Editing a nanobody against a plant 4a-hydroxytetrahydrobiopterin dehydratase

The target, a flowering-plant 4a-hydroxytetrahydrobiopterin dehydratase or one domain of it: MTLPSRLCSRILLTPLARRVWTDHGRAMKEARQSLALLMGLGLIVLAKLPGWNLVNEGGVMKLHRAWKVKTFVKGMEFLQLVADVAEAEGHHPDLHLVGWNNIKIDIWTHAVGGLTENDFILAAKINGLNLHHLLRITPANK

The starting nanobody: QVQLQESGGGLVQAGGSLRLSCAASGNISSNPIMGWYRQAPGKEREFVAAIASAEFIGYADSVKGRFTISRDNAKNTVYLQMNSLKPEDTAVYYCASISSQYWGQGTQVTVSS

Co-folded model of the target and the binder:
């Protein structure tokens, strides 16, 4: 009747079983702490940056927004207005004009591989631009 | 490479106030987004407040109106002014660089009734 006791003792004392349990617990703790960090960013964006979203692309957190413009040429005007603001701020976003009338802008900071104060400032200044005359009016954008 | 040092924790009566400080040092190349988090015994670490700038501040609902986050960029220091403290605010408070995903070591805040 001693065999079950010896098996339980060997399982509890094995270095491999303990190592696997510890690694799983550490990984779960790190995931929860990363989610806590993201909550702070999400609350600021939701409250202060209408139209912008947090996205994670290849491990890089970015501010993202999309617009639909009236024409390709109006899209180029849109991007020039944004470029003027970005140049004045000394902080430069990723600018996209795709499918002839879809504008997508991503803002992030290379030096940290993520978001800084300057990204939020630039997003807010873009929101302050008078762009209505360039946009294709849709109910979803309102 | 970034070091975060919290200070200002301690024991305080309910209804009282404390001011936490978080000094950042090391290789700082940009104005990072900073935050305060807390962890009570047996609970998950939870968000308290975050600051990207004076215009871009967020609070957890449980502390809104009682806590104020602020920043002194010249000192690389972030503050958490905690007013009208309650026993449920008892926790270890952690400073974090959200941009760089670094945590401080934490400072204990204990609110007695």
């Amino acid at each position: 009747m001693t065999l079950p006791s010896r098996l339980c003792s060997r399982i509890l004392l094995t270095p491999l079983a303990r190592r696997v349990w510890t690694d799983h617990g550490r990984a779960m703790k790190e995931a929860r702490q990363s989610l806590a960090l993201l909550m702070g960013l999400g609350l600021i964006v939701l409250a202060k940056l209408p139209g912008w979203n947090l996205v994670n692309e290849g491990g890089v957190m970015k501010l993202h927004r999309a617009w639909k413009v009236k024409t390709f040429v109006k899209g180029m005007e849109f991007l020039q207005l944004v470029a003027d603001v970005a140049e004045a701020e000394g902080h430069h976003p990723d600018l996209h004009l795709v499918g002839w009338n879809n504008i997508k802008i991503d803002i992030w900071t290379h030096a940290v591989g993520g978001l800084t104060e300057n990204d939020f400032i630039l997003a807010a200044k873009i929101n302050g631009l008078n762009l209505h005359h360039l946009l294709r009016i849709t109910p979803a954008n309102k | 490479q970034v070091q975060l040092q919290e200070s200002g924790g301690g024991l305080v009566q309910a209804g009282g106030s404390l001011r936490l400080s978080c000094a950042a040092s090391g290789n700082i190349s940009s104005n990072p987004i900073m935050g305060w988090y807390r962890q009570a015994p047996g609970k998950e670490r939870e968000f308290v407040a975050a600051i990207a700038s004076a215009e871009f501040i967020g609070y957890a609902d449980s502390v809104k109106g009682r806590f104020t986050i602020s920043r002194d960029n010249a000192k690389n220091t972030v503050y958490l002014q905690m007013n009208s403290l309650k026993p449920e605010d008892t926790a270890v408070y952690y400073c974090a660089s959200i941009s760089s995903q670094y945590w401080g070591q934490g400072t204990q805040v204990t609110v007695s009734s």

The site is largely helical. Target L37, G40, L41, L43 and I44 form a nonpolar stretch, joined by F120, I121 and A124, with a loop at L115 and T116 and charges at R32, K48 and E117. The nanobody meets it with all three CDRs and several framework residues. Numbering is sequential along each chain and follows no antibody scheme. Every structure and every effect on binding described here comes from computation, not experiment.

1. Q: What does G to R at position 58 of the nanobody do? A: It is predicted to diminish binding sharply, so the starting design remains the running best. G58, in CDR2, only grazes target I44, and the mutant cannot be placed reliably on the target. A long, charged side chain probably finds no room where glycine lies close to the helix.

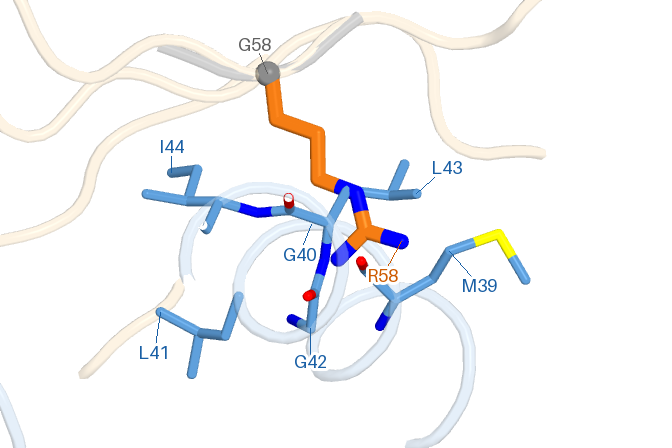
G to R at position 58, laid onto the earlier pose beside target M39 to I44, with the old residue gray, the new one orange and the target's residues blue. Throughout, dashed lines are the polar contacts of just the one model drawn; the text follows the consensus of the predictions, so the two can differ.

2. Q: What follows from A to V at position 96? A: The edit is predicted to stabilize the complex and joins the running best. Both residues, at the base of CDR3, just brush target L37, while binder A50 loses its contact with target G40. These contacts do not explain the gain, though valine's good fit to beta strands may help.

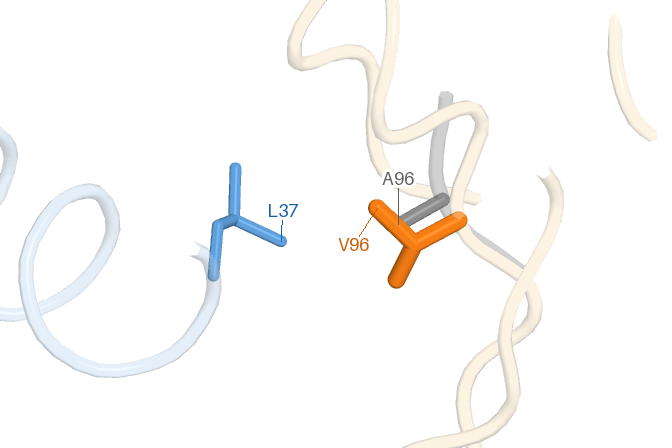
A to V at position 96, with target L37.

3. Q: How does I to T at position 33 fare? A: Predicted binding is essentially unchanged, and I33 stays. In CDR1, isoleucine rests against target L41, L115, T116 and F120. Threonine keeps only the packing with L41 but forms a hydrogen bond to the L115 backbone, which plausibly offsets the lost nonpolar contact.

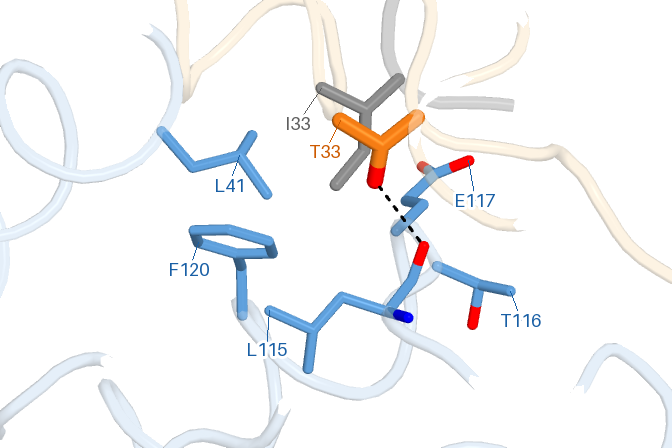
I to T at position 33, with target L41, L115, T116, E117 and F120.

4. Q: What about I to L at position 33? A: This mutant is predicted to diminish binding and is set aside. Leucine reaches the same target residues as isoleucine, so the contacts alone give no reason. Isoleucine and threonine both branch at the beta carbon, whereas leucine branches farther out, suggesting that shape matters here more than hydrophobicity.

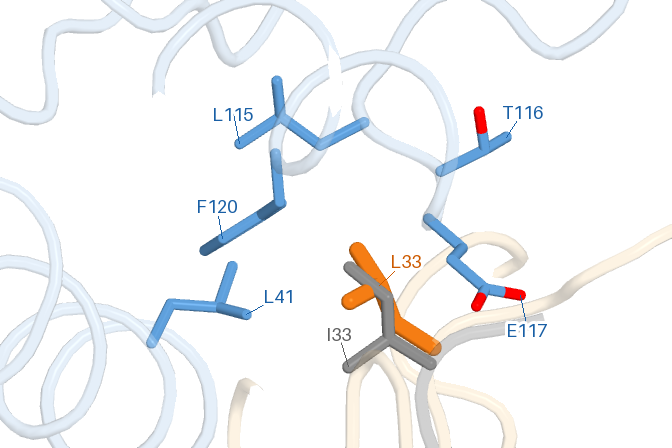
I to L at position 33, with target L41, L115, T116, E117 and F120.

5. Q: What is the effect of S to D at position 100? A: It is predicted to boost binding, and the running best now carries V96 and D100. In CDR3, serine has no lasting contact with the target, and aspartate only skims target V112. Binder N31 also stops packing against target E117. No salt bridge appears, and the contacts leave the improvement unexplained.

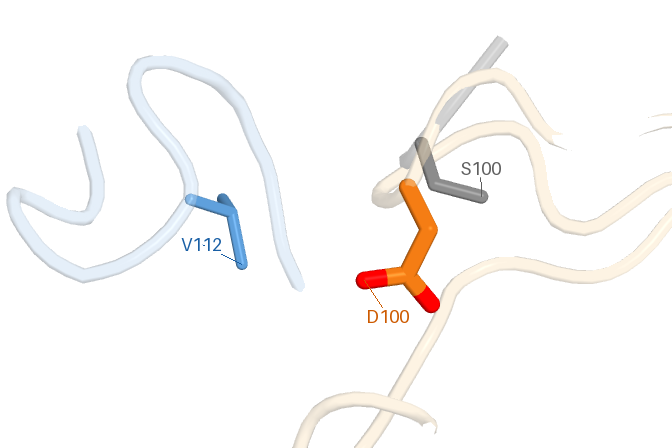
S to D at position 100, with target V112.

6. Q: What happens with A to L at position 52? A: The complex is predicted to be greatly destabilized, so A52 stays. This CDR2 alanine lightly touches target I44 and E117, whereas leucine presses against target L41, I44 and F120. Binder N31 and I33 gain contact with target E117, and binder F47 with I44, but binder F56 loses target I44 and I121. The larger side chain seems to crowd F56 out of its seat, a cost the added contacts fail to repay.

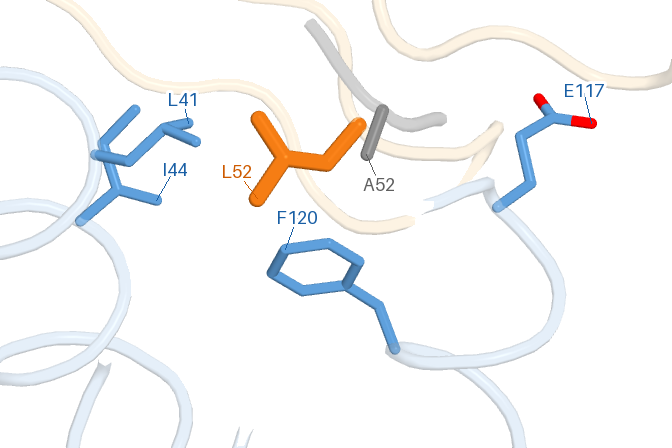
A to L at position 52, with target L41, I44, E117 and F120.

7. Q: What comes of A to S at position 54? A: The predicted effect is negligible, and the edit is not kept. Neither residue at this CDR2 position holds a contact with the target, so the added hydroxyl has no evident partner there.

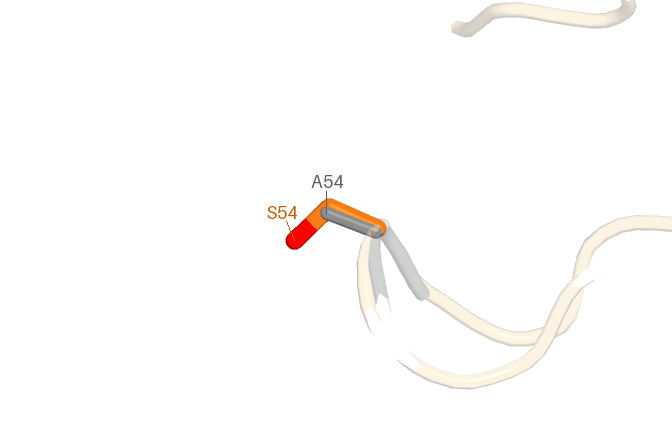
A to S at position 54, with no target residue near enough to draw.

8. Q: How does S to P at position 99 turn out? A: It is predicted to diminish binding severely and is dropped. S99, in CDR3, hydrogen-bonds to the backbone of target L115. Proline gives up that bond and lies against target V112 and G114. Binder V96 settles onto target L37, but the main-chain hydrogen bond between binder N31 and target E117 disappears. Losing both polar anchors probably outweighs the new packing.

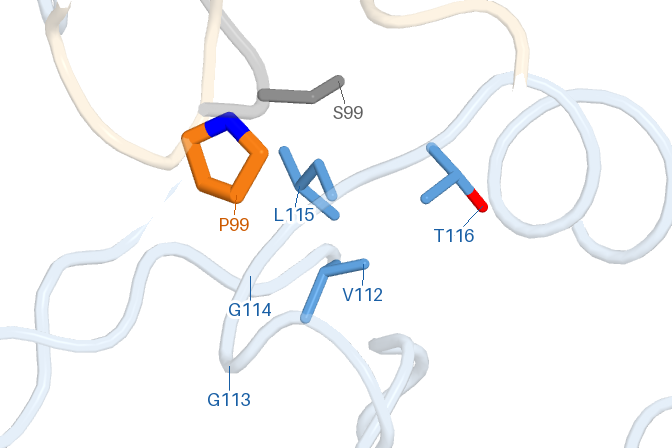
S to P at position 99, with target V112, G113, G114, L115 and T116.

9. Q: And S to L at position 99? A: This edit is predicted to destabilize the complex strongly, leaving S99 in place. Leucine leans on target L115 but cannot replace serine's hydrogen bond. Binder S53 gains a hydrogen bond to target E117, while binder F56 slips off target I44. Both replacements at position 99 lose the bond to L115, which points to the small hydroxyl as the useful feature.

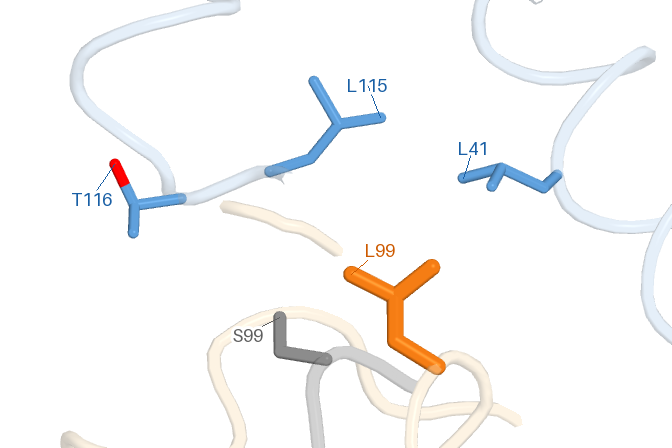
S to L at position 99, with target L41, L115 and T116.

10. Q: What results from combining S to N at position 53, F to Y at position 56 and D to T at position 100? A: Together they are predicted to diminish binding, and none is kept. In CDR2, N53 adds a hydrogen bond to target E117, which serine only rests against. Y56 retains target I44, K48 and F120 but loses I121 and A124. In CDR3, T100 sits more firmly against target V112, and binder Q101 gains a hydrogen bond to the target G59 backbone. Tyrosine's hydroxyl may suit the nonpolar patch poorly, but no single edit can be blamed.

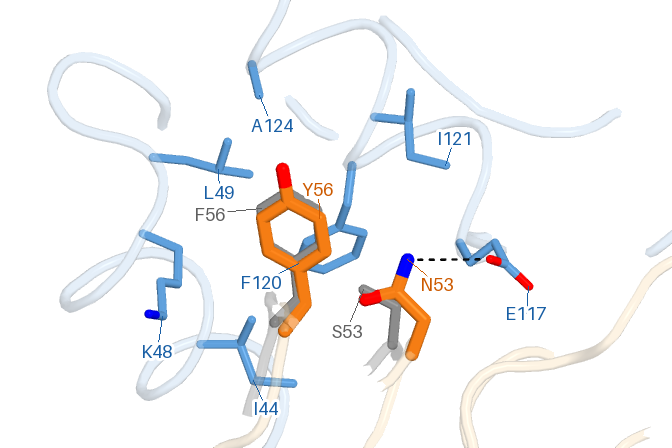
F to Y at position 56 and S to N at position 53, with target I44, K48, L49, E117, F120, I121 and A124.

11. Q: What does M to I at position 34 do? A: Predicted binding stays about level, so the running best is unchanged. Neither side chain at this CDR1 position engages the target consistently. The position usually faces a nanobody's core, where one nonpolar residue can often stand in for another.

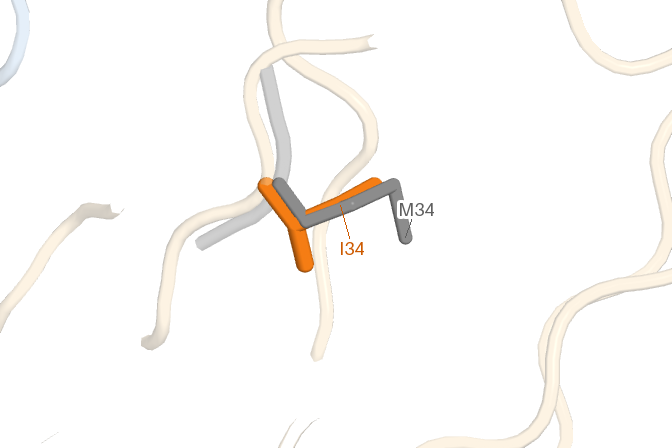
M to I at position 34, with no target residue near enough to draw.

12. Q: What follows from A to W at position 52? A: A steep drop in binding is predicted, and alanine remains. Where A52 makes light contact with target I44 and E117, tryptophan leaves the mutant without a dependable modelled pose. Taken with the leucine mutant, this suggests a space too tight for bulky side chains.

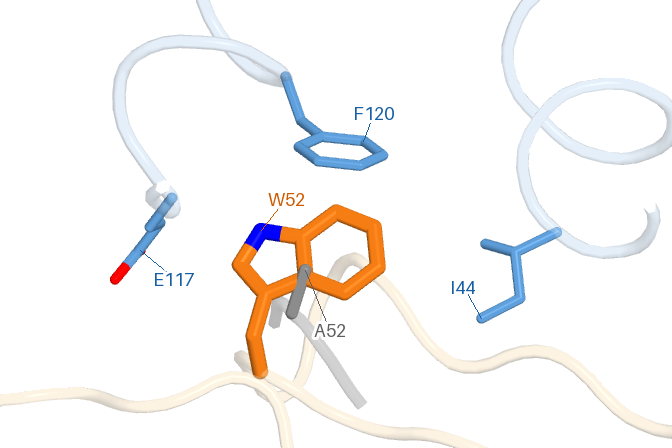
A to W at position 52, with target I44, E117 and F120.

13. Q: How does a mutant fare with P to H at position 32, M to I at position 34 and E to S at position 55? A: It is predicted to stabilize the complex, and all three edits enter the running best. In CDR1, H32 lies against target V112, where proline has no lasting target contact, and I34 stays clear of the interface. In CDR2, S55 grazes target K48 just as glutamate does. The edit at position 34 is neutral alone, so the histidine contact is a plausible contributor, but its effect cannot be separated from that of S55.

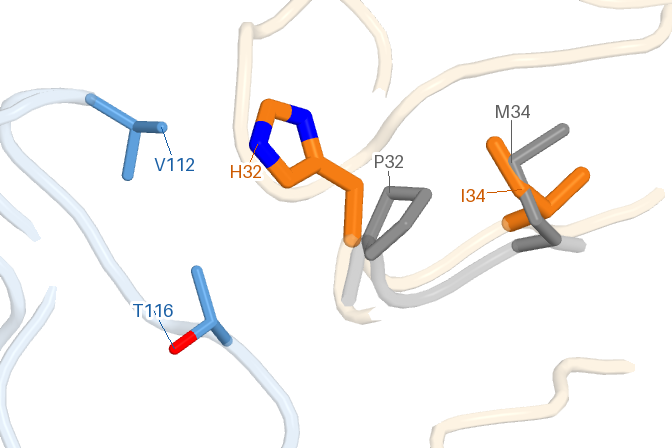
P to H at position 32 and M to I at position 34, with target V112 and T116.

14. Q: What is the effect of F to L at position 56? A: It is predicted to diminish binding greatly, so F56 stays. The ring spans target I44, K48, F120, I121 and A124, while leucine reaches only K48 and F120. Leucine is nonpolar too, but apparently lacks the breadth to bridge the two helices. The tyrosine in mutant 10 also loses I121 and A124.

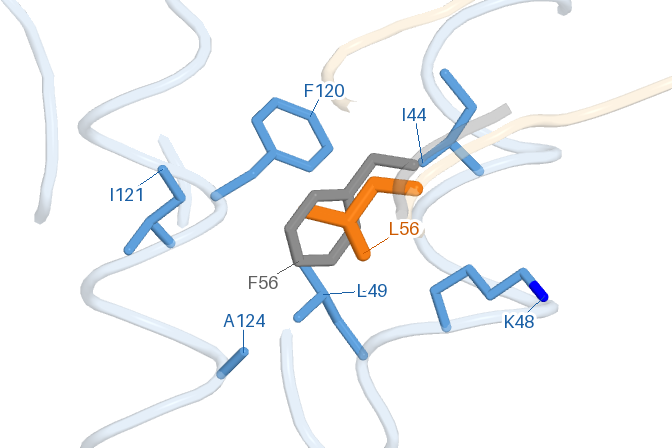
F to L at position 56, with target I44, K48, L49, F120, I121 and A124.

15. Q: What happens with G to M at position 58? A: The edit is predicted to destabilize the complex severely and is discarded. Glycine's slight contact with target I44 gives way to a mutant with no trustworthy placement. Methionine is uncharged and flexible yet fares like arginine, so bulk, or the loss of glycine's backbone freedom, is a likelier cause than charge.

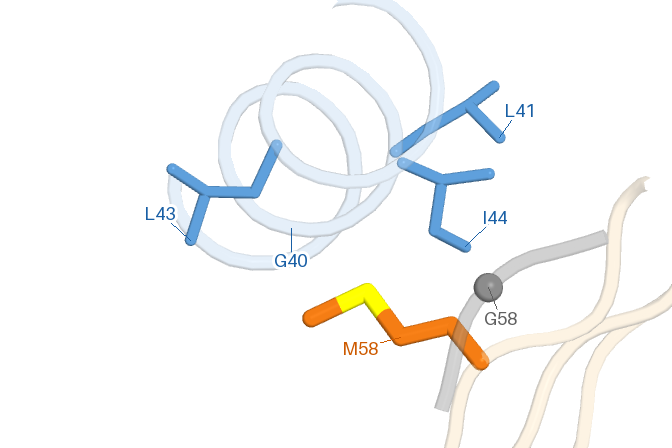
G to M at position 58, with target G40, L41, L43 and I44.

16. Q: How does I to P at position 98 turn out? A: Binding is predicted to diminish sharply, and I98 is retained. This CDR3 isoleucine nestles against target L37 and L41, and the proline mutant yields no convincing pose. Proline shortens the nonpolar reach and constrains the backbone next to binder S99, and either could be responsible.

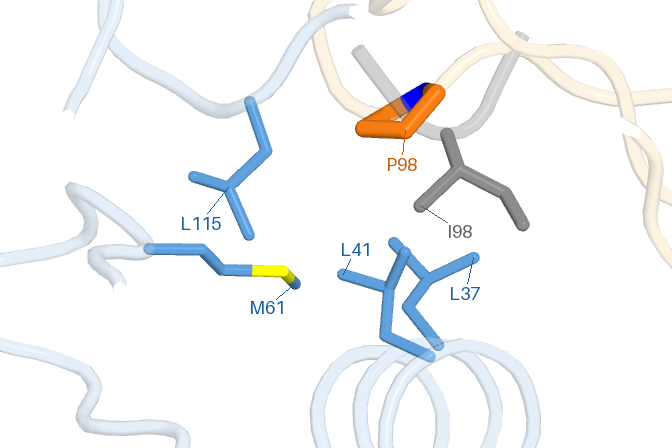
I to P at position 98, laid onto the earlier pose, with target L37, L41, M61 and L115.

The overall best is mutant 13, which carries H32, I34, S55, V96 and D100. Its interface is modelled with confidence, and it is predicted to bind far better than the starting design.

Its sequence: QVQLQESGGGLVQAGGSLRLSCAASGNISSNHIIGWYRQAPGKEREFVAAIASASFIGYADSVKGRFTISRDNAKNTVYLQMNSLKPEDTAVYYCVSISDQYWGQGTQVTVSS

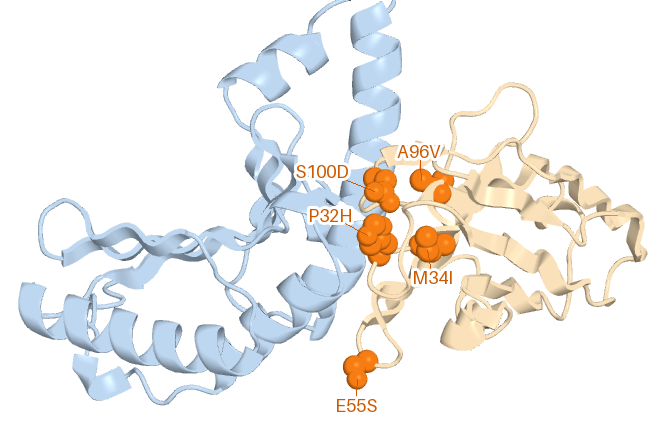
The final complex, with the target pale blue, the binder pale orange and the side chains that differ from the start as orange spheres.

The predictions favor a binder that covers this target's nonpolar surface with closely fitted side chains. Binder position 56 does best with phenylalanine spanning target I44, K48, F120, I121 and A124. Position 98 favors isoleucine over proline against target L37 and L41, and position 33 takes beta-branched isoleucine or threonine beside target L41 and L115. The favored polar anchors are binder S99, bonded to the target L115 backbone, and the main chain of binder N31, bonded to target E117.

Several framework contacts also carry the modelled interface, though no edit tests them. Binder Y37 and W103 lie against target L37, F47 covers target G40 and L43, and E44 and D61 form salt bridges with target R32 and R6, respectively. At the margins, the predictions favor binder V96 and D100 individually and H32, I34 and S55 as a group.

They disfavor bulk at positions 52 and 58, where alanine and glycine fare best, as well as proline at 98 or 99 and leucine at 33, 56 or 99. Extra contacts tend to bring no predicted benefit when they come at the expense of F56's packing or S99's hydrogen bond.